# Mutational Analysis of a Nanobody Interface with DNA Processing Protein DprA

Target, DNA processing protein DprA from unclassified *Methylobacterium* (possibly one domain of it), numbered sequentially: MLARLKSAEPALRANGVASLYLFGSHARDEARDDSDIDVFVDPAPGVTFGFLPFMAAYEAIEAAVGARVDYGTRSGLHPVLRPTIERDAVRVF

Starting nanobody (VHH), also numbered sequentially rather than by an antibody scheme: DVQLVESGGGLVQPGGSLRLSCAASGRTDSILAMGWFRQAPGKEREFVVAIFDGGGTYDAVSLEGRFTISRDNAKNTVYLQINSLRPEDTAVYYCASALWFRGGGLGSEENFDYWGQGTLVTVSS

Predicted complex (target, then binder):
């Protein structure tokens, strides 16, 4: 999983992504075959990370993984879950 | 942690126009898109139109361009302009905001995280 996600690094950086994190069951090594893949990104400082770069990054991640992912930015994480997610997240790059 | 308040609903005549507003508050800098859905009596809620933080828009093809969304970024407010109103446009109109993307269609309800309580539009017959 991490190696596949890492392969998206050039495309994500080209779209203004500074970092990529894996979280949830895949990050805890508890994933089942039908588990959702959960990722979040941090935009590079000073970049307008609008809809087009947001969706281009999603498509690169989905292509690298070969499956649907639950995707957003760090600021989009649910406030109740955010401390736990940030603690357990694995930095891909 | 995002609150949405719709306004501007009411009774209108066929062929008329109406402008709905949706003011967002809370963590508004995390919003990637805002949009409108509607639910007519006895029907499932359906997508109308959305606007992304970069200004691009996406609307339901079946609505024939009668619904136009615009955004005031300084006020975190979106507007829905409804033209050439028809009796079948009678519905509760909901504002929604997207902070996360779960795949599927861009107008899918699963991609909208926070919802307003809705504003009623009634088109007289």
């Amino acid at each position: 999983m991490l190696a596949r996600l890492k392969s998206a690094e050039p495309a994500l950086r080209a779209n203004g992504v500074a970092s990529l994190y894996l979280f949830g069951s895949h990050a805890r090594d508890e994933a089942r075959d039908d588990s959702d893949i959960d990722v979040f990104v941090d935009p590079a400082p000073g970049v307008t990370f609008g809809f087009l770069p947001f969706m281009a990054a999603y498509e690169a991640i989905e292509a690298a993984v070969g499956a649907r992912v639950d995707y957003g930015t760090r600021s989009g994480l649910h406030p109740v879950l955010r401390p736990t997610i940030e603690r357990d997240a694995v930095r891909v790059f | 942690d995002v609150q949405l308040v719709e306004s501007g609903g009411g009774l209108v005549q066929p062929g008329g126009s109406l402008r709905l507003s949706c003011a967002a508050s809370g963590r508004t800098d995390s919003i990637l898109a805002m949009g409108w859905f509607r639910q007519a009596p006895g029907k499932e809620r359906e997508f109308v139109v959305a606007i992304f933080d970069g200004g691009g828009t996406y609307d339901a093809v079946s609505l024939e361009g009668r619904f136009t969304i615009s955004r005031d970024n300084a006020k975190n407010t979106v507007y829905l302009q409804i033209n050439s109103l028809r009796p079948e446009d009678t519905a509760v109109y909901y504002c929604a905001s997207a902070l996360w993307f779960r795949g599927g269609g861009l107008g899918s309800e699963e991609n909208f995280d926070y919802w307003g309580q809705g504003t009623l539009v009634t088109v007289s017959s």

The structures and outcomes described here were all computed by models, and no experiment has yet tested any of them.

## Step 1: Leu99Glu/Gly103Pro/Tyr114Ile

All three mutations lay in CDR3 of the starting design. The variant was predicted to bind far worse and was dropped. Leu99 had only grazed the target's Gly76, Gly103 had lain lightly against target Tyr58, Arg68 and Val69, and Tyr114 had touched Pro79. The model could not place the variant reliably, so its new contacts cannot be read. Proline's rigidity may have disturbed the loop at 103, but the three effects cannot be separated.

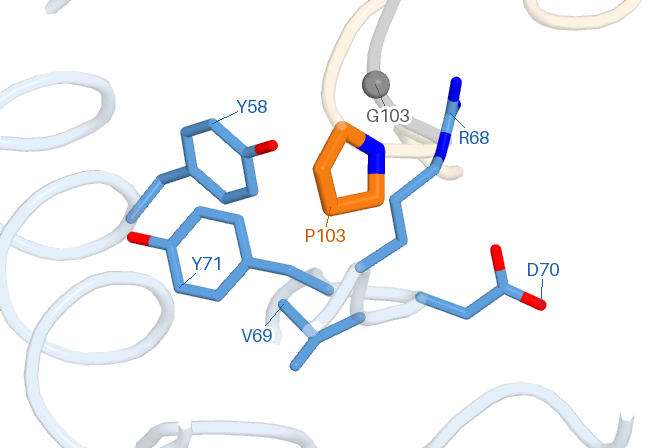
Gly103Pro in the binder, with target residues Tyr58, Arg68 and Asp70; the old side chain is gray, the new one orange and the target's residues blue. Here and below, any dashes link polar atoms that lie close in one sampled model; the description keeps to bonds found in a majority of the models.

## Step 2: Arg27Leu/Asp53Gln/Arg102His

These mutations fell in CDR1, CDR2 and CDR3 respectively. By the model, the variant was more likely to bind than the starting design, and it became the working design. The side chain of Arg27 had hydrogen-bonded to the backbone of target Ser75 and Leu77; Leu27 packed against Pro79 instead. Asp53 lost its hydrogen bond to the backbone of target Phe51, and Gln53 made no lasting contact. His102 kept the backbone hydrogen bond to target Arg68 and added one to Asp70. Binder Phe52 gained packing on target Phe54, while Asp1 left Pro79. The new polar contact with the acidic Asp70 probably helped, though the gain belongs to the set.

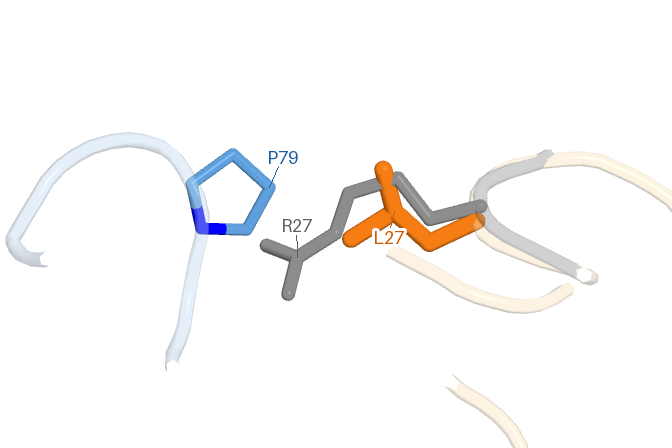
Arg27Leu in the binder beside target Pro79, with the old binder laid onto the new pose.

## Step 3: Gln53Gly/Gly104Arg/Leu106Phe

One CDR2 mutation was combined with two in CDR3. Predicted binding was stronger than for the working design, and all three mutations were carried forward. Position 53 had no steady contact before or after. Gly104 had only brushed target Arg68, whereas Arg104 placed a like charge near it, which should not help by itself. Leu106 had packed on target Phe51 and Met55; Phe106 kept only Phe51. Pairing two aromatic residues there may have contributed, but the contacts do not clearly explain the improvement.

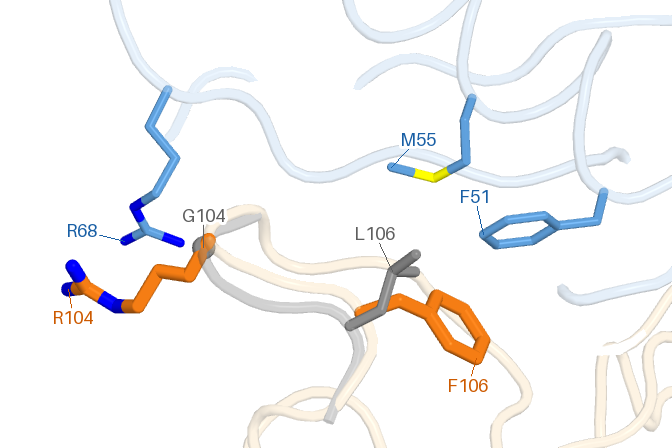
Leu106Phe and Gly104Arg in the binder, with target residues Phe51, Met55 and Arg68.

## Step 4: Ser30Thr/Phe52Pro/Gly54Tyr

The first mutation was in CDR1 and the other two in CDR2. The variant scored far below the working design, which was retained. Ser30 had hydrogen-bonded through its side chain to the backbone of target Ser75. Phe52 had packed on target Phe51 and Phe54, and Gly54 had rested lightly against Thr48, Phe49 and Gly50. No trustworthy placement was obtained for the variant. Replacing the aromatic ring at 52 with proline probably removed useful hydrophobic packing, but any of the three changes could have contributed.

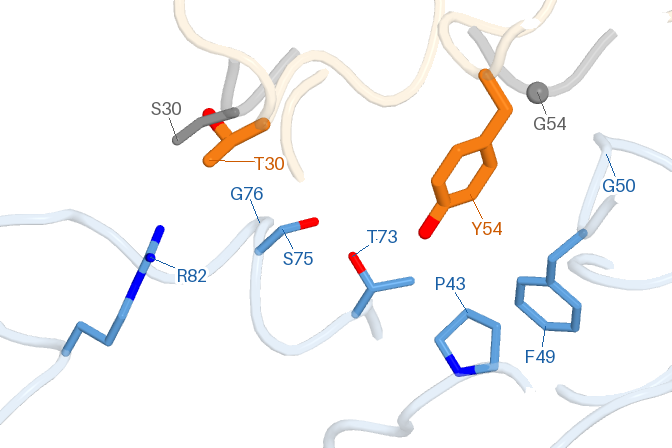
Ser30Thr and Gly54Tyr in the binder, with target residues Phe49, Gly50 and Ser75.

## Step 5: Ser30Ala/Phe52Gln/Thr57Val

Here one CDR1 mutation accompanied two in CDR2. The variant was expected to be a weaker binder, and the working design stood. Ala30 only grazed target Ser75, having lost the hydrogen bond to its backbone. Gln52 still packed on target Phe51 but no longer on Phe54, and Val57 lost a slight contact with Phe51. Elsewhere, Leu27 left Pro79, Tyr58 left target Phe51, and the backbone hydrogen bond between Gly55 and Phe51 disappeared. Alanine's lack of a polar side-chain group accounts for the loss at 30; the overall decline was shared.

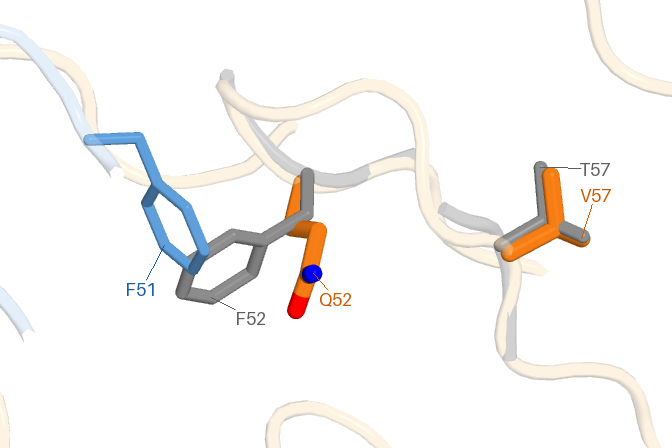
Phe52Gln and Thr57Val in the binder beside target Phe51, with the old binder laid onto the new pose.

## Step 6: Ser30Gly/Gly103Tyr/Arg104Asp

This set joined a CDR1 mutation to two neighbouring ones in CDR3. By the model it was much less likely to bind, so none was kept. Ser30 had supplied the hydrogen bond to the backbone of target Ser75, Gly103 had sat lightly beside Tyr58, Arg68 and Val69, and Arg104 had faced the like-charged Arg68. The complex could not be modelled with confidence. Asp104 might have been expected to suit Arg68, but any such benefit did not rescue the set; the bulk of Tyr103 may have been one obstacle.

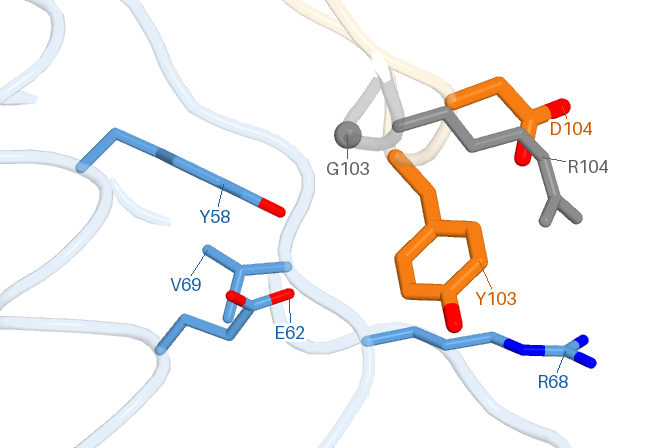
Gly103Tyr and Arg104Asp in the binder, with target residues Tyr58, Glu62 and Arg68.

## Step 7: Phe52Leu/Thr57Ile/Trp100Thr

Two CDR2 mutations were paired with one in CDR3. The result was predicted to bind far worse, and the working design did not change. Trp100 had the broadest contact of the three, packing on target Phe23, Phe40, Asp70, Tyr71, Gly72, Gly76 and Leu77. Phe52 had packed on Phe51 and Phe54, while Thr57 had only skimmed Phe51. The variant's pose was too uncertain to interpret. Threonine is much smaller than tryptophan and not aromatic, so it probably could not fill the same space.

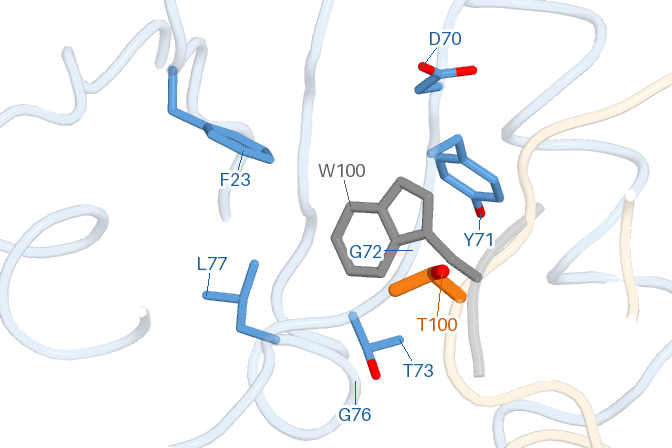
Trp100Thr in the binder, with target residues Phe23, Tyr71 and Leu77 and the variant laid onto the earlier design's pose.

## Step 8: Ser30Gly/Phe101Ser/Arg104Tyr

One mutation was in CDR1 and two were in CDR3. Predicted binding was far weaker, and the set was discarded. Phe101 had packed on target Phe54, Met55, Tyr58 and Tyr71, and had shared a backbone hydrogen bond with Tyr71. Ser30 had bonded to the backbone of Ser75, and Arg104 had lain near Arg68. The model found no dependable arrangement for the variant. A small polar serine is a poor substitute for phenylalanine in a largely aromatic setting, which may explain part of the loss.

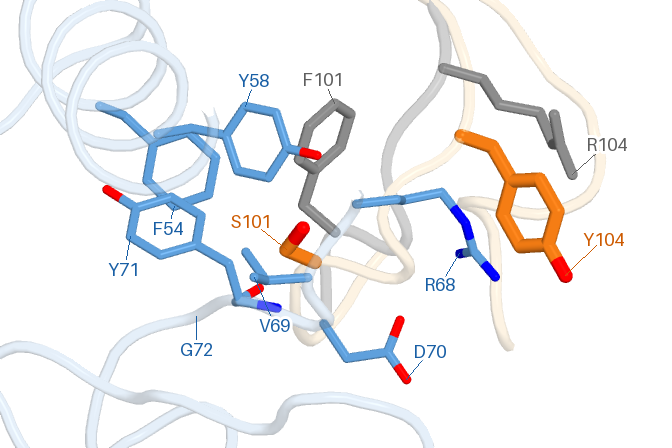
Phe101Ser and Arg104Tyr in the binder, with target residues Phe54, Arg68 and Tyr71 and the variant laid onto the earlier design's pose.

## Step 9: Phe52Leu/Gly54Thr/Tyr58Val

All three mutations were in CDR2. The variant scored far below the working design and was not adopted. Phe52 had packed on target Phe51 and Phe54, binder Tyr58 had also packed on Phe51, and Gly54 had made light contact with Thr48, Phe49 and Gly50. The new placement was not reliable. Leucine and valine are hydrophobic but lack aromatic rings, so the set probably weakened the aromatic packing around Phe51.

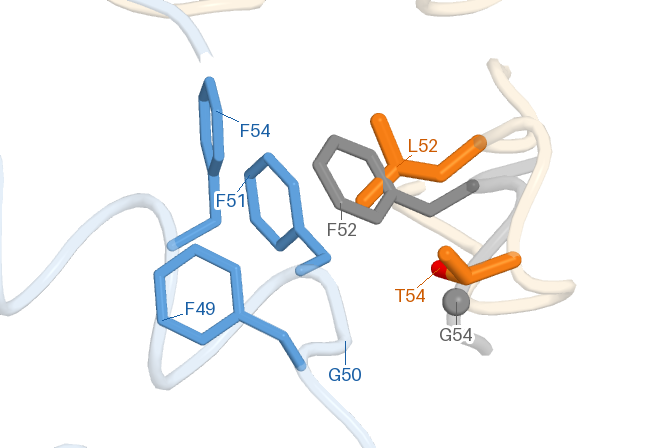
Phe52Leu and Gly54Thr in the binder, with target residues Phe49, Phe51 and Phe54.

## Step 10: Leu27Val/Phe101Val/Phe106Leu

The mutations comprised one in CDR1 and two in CDR3. By the model, this variant was far less likely to bind, and the working design was kept. Leu27 had packed on target Pro79, Phe106 on Phe51, and Phe101 on Phe54, Met55, Tyr58 and Tyr71. The prediction gave no interface that could be trusted. Two aromatic side chains were lost together, with Val101 offering much less surface; their separate costs are unknown.

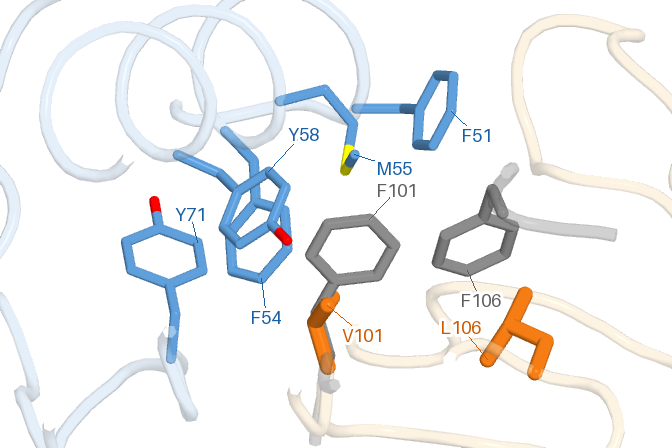
Phe101Val and Phe106Leu in the binder, with target residues Phe51, Phe54 and Tyr71.

## Step 11: Tyr58Glu/Trp100Arg/Phe101Leu

A CDR2 mutation was joined to two adjacent ones in CDR3. The variant was expected to be a much weaker binder, and nothing was carried forward. Tyr58 had packed on target Phe51, while Trp100 and Phe101 had together covered much of the surface from Phe23 to Leu77, including Tyr71. The variant's position on the target remained unresolved. Charged side chains at 58 and 100 probably suited these mostly hydrophobic contacts poorly, even with the acidic Asp70 near position 100.

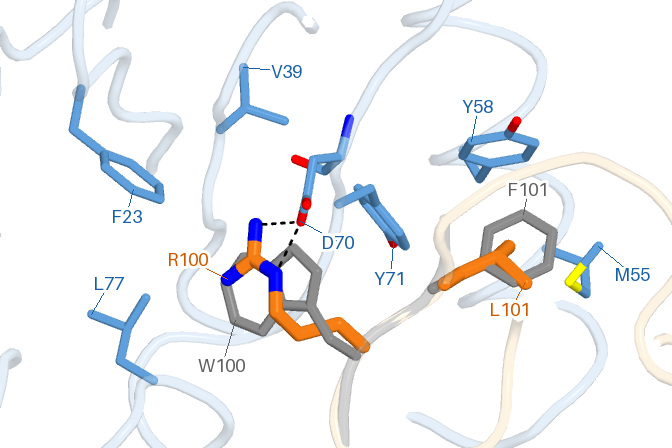
Trp100Arg and Phe101Leu in the binder, with target residues Phe23, Asp70 and Tyr71.

## Step 12: Leu27Arg/Ala98Leu/Glu110Asp

One mutation, in CDR1, restored the starting residue; the other two were in CDR3. The variant was predicted to bind better and became the working design. Arg27 kept the packing on target Pro79 and regained a side-chain hydrogen bond to the backbone of Ser75. Position 98 had no steady target contact before or after. Asp110 lost the salt bridge that Glu110 had made with target Arg68. Elsewhere, Gly54 gained a backbone hydrogen bond with Phe49, and His102 added packing on Asp70. Arginine's ability to combine polar and packing contacts may have helped, but the mutations were not separated.

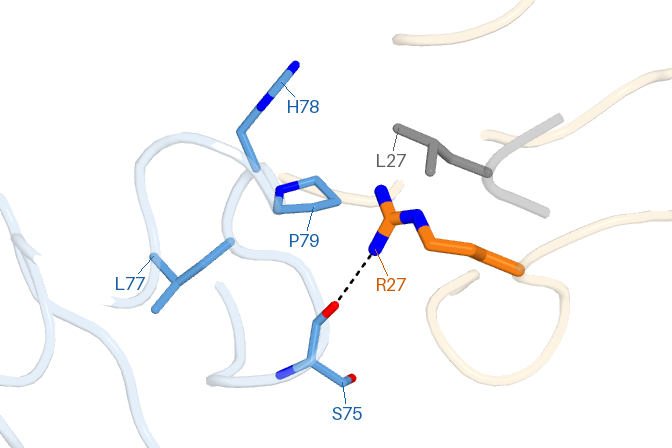
Leu27Arg in the binder, with target residues Ser75, Leu77 and Pro79.

## Step 13: Gly53Asn/Trp100Arg/Phe106Arg

One CDR2 mutation and two CDR3 mutations made up this set. Its predicted binding was far weaker than that of the working design, which remained in place. Gly53 had only touched target Thr48 and Phe49. Trp100 had packed across seven target residues, from Phe23 to Leu77, and Phe106 had packed on Phe51. No firm pose emerged. Exchanging two aromatic side chains for positively charged ones probably cost hydrophobic packing.

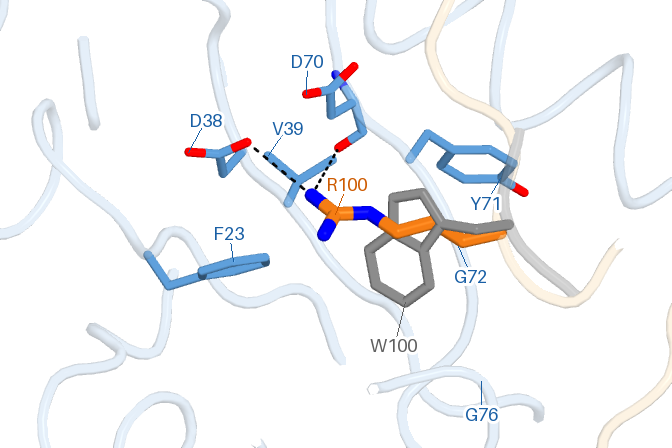
Trp100Arg in the binder, with target residues Phe23, Asp70 and Tyr71.

## Step 14: Ser30Asn/Phe52Tyr/Tyr58Lys

This set had one mutation in CDR1 and two in CDR2. The model rated it far less likely to bind, and it was rejected. Ser30 had hydrogen-bonded to the backbone of target Ser75, Phe52 had packed on Gly50, Phe51 and Phe54, and binder Tyr58 had packed on Phe51. The variant could not be positioned with confidence. Tyr52 retained an aromatic ring, so the charge of Lys58 beside Phe51 is a plausible, though unproven, source of trouble.

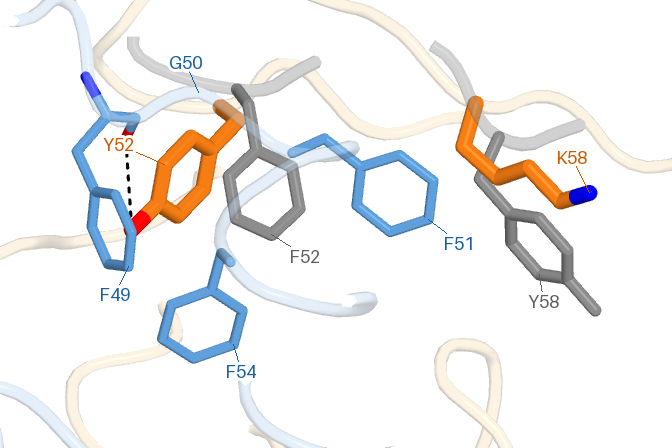
Phe52Tyr and Tyr58Lys in the binder, with target residues Gly50, Phe51 and Phe54.

## Step 15: Phe52Trp/His102Trp/Arg104Glu

A CDR2 mutation was combined with two in CDR3. The variant was predicted to bind far worse, leaving the working design unchanged. Trp52 still packed on target Gly50, Phe51 and Phe54, and Glu104 replaced a like-charge approach with a salt bridge to Arg68. Trp102 still packed on Asp70 but lost the hydrogen bond. Backbone hydrogen bonds from Gly54 to Phe49 and from Gly55 to Phe51 also vanished. Larger side chains may have shifted the loops, but the contacts do not fully explain so large a drop.

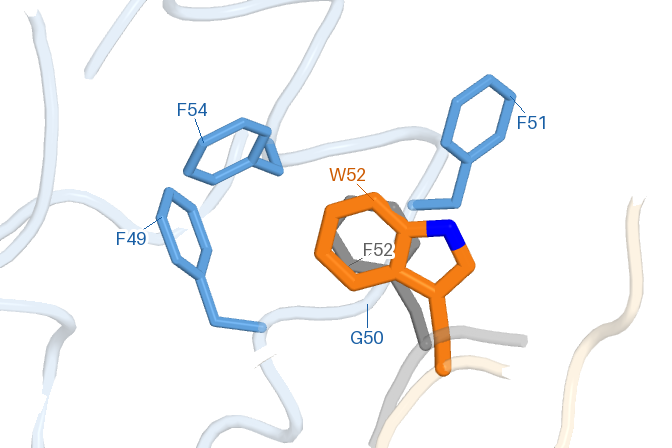
Phe52Trp in the binder, with target residues Gly50, Phe51 and Phe54.

## Step 16: Ser30Asp/Trp100Arg/Phe101Leu

One CDR1 mutation was set beside two in CDR3. The variant scored far below the working design and was dropped. Ser30 had held the backbone of target Ser75, Trp100 had packed on residues from Phe23 to Leu77, and Phe101 had packed on Phe54, Met55, Tyr58 and Tyr71. The model offered no secure placement. As in Step 11, Trp100Arg/Phe101Leu removed two aromatic side chains, a probable shared cause, although each set also carried a third mutation.

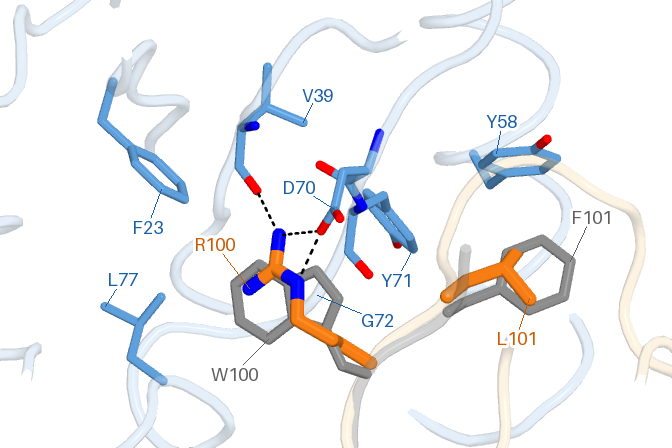
Trp100Arg and Phe101Leu in the binder, with target residues Phe23, Tyr71 and Leu77.

## Step 17: Ser30Gly/Leu32Phe/Leu99Phe

Two CDR1 mutations accompanied one in CDR3. Much weaker binding was predicted, and the working design was retained. Gly30 lost the hydrogen bond to target Ser75 and only grazed Ser75 and Gly76. Phe32 kept Phe54 and added Phe49, while Phe99 stayed in slight contact with Gly76. Arg27 moved onto His78 and lost its bond to Ser75; Phe52 lost Gly50 and Phe54. Glycine has no side chain to make the bond at 30, but the wider losses cannot be assigned to one mutation.

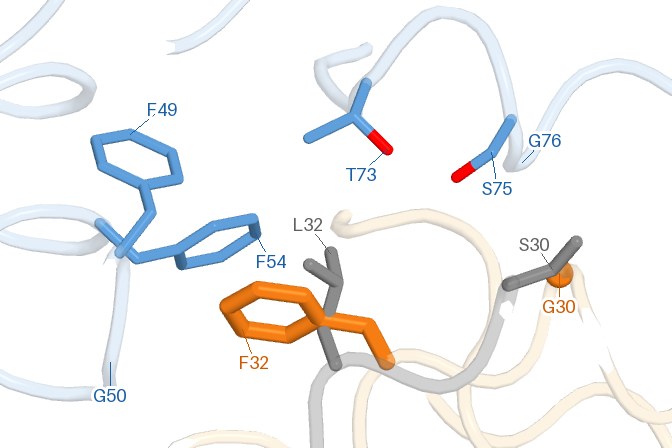
Leu32Phe and Ser30Gly in the binder, with target residues Phe49, Phe54 and Ser75.

## The Overall Best Design

The best design was the one from Step 12. It was predicted to bind far better than the starting nanobody, with moderate confidence in its interface. It differed from the start by Asp53Gly, Ala98Leu, Arg102His, Gly104Arg, Leu106Phe and Glu110Asp; position 27 had returned to arginine.

Sequence of the best design: DVQLVESGGGLVQPGGSLRLSCAASGRTDSILAMGWFRQAPGKEREFVVAIFGGGGTYDAVSLEGRFTISRDNAKNTVYLQINSLRPEDTAVYYCASLLWFHGRGFGSEDNFDYWGQGTLVTVSS

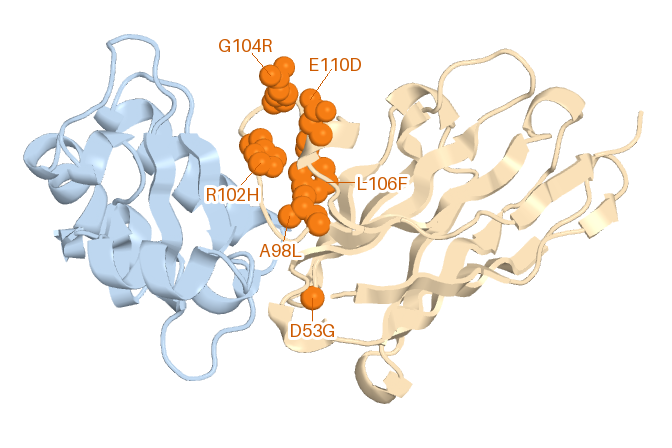
The whole final complex, with the target pale blue, the binder pale orange and the side chains that differ from the start shown as orange spheres.

## What This Target Wants from a Binder

The predictions favor an aromatic core in CDR3. Trp100 spans target residues from Phe23 to Leu77, and Phe101 packs among Phe54, Met55, Tyr58 and Tyr71. Every set that replaced either one fared far worse, so small, charged or merely aliphatic substitutes look risky, although none was tested alone.

In CDR2, Phe52 and Tyr58 pack around target Phe51. Keeping both is favored, but aromaticity alone is not a sufficient rule at 52, since sets with tyrosine or tryptophan also failed. Phe106 adds to this patch; leucine served there in earlier designs, while arginine appeared only in a failed set. Glycines at 54 and 55 can contribute backbone hydrogen bonds, and bulkier residues at 54 came only in losing sets.

Along the edge, Ser30 is best left alone: every set that changed it was predicted to be worse, and its side-chain hydrogen bond to the backbone of target Ser75 is the likely reason. Arg27 can combine a similar bond with packing on Pro79, though leucine was also accepted in a better-scoring set. His102 suits Asp70 through polar contact and packing.

Charge near target Arg68 needs caution. Acidic residues at 104 seem logical, yet both sets containing one failed, while Arg104 and the loss of the salt bridge from position 110 appeared in improved designs. The predictions therefore favor preserving the aromatic core and the Ser75 contact before pursuing a single new salt bridge, and testing mutations singly where their effects remain entangled.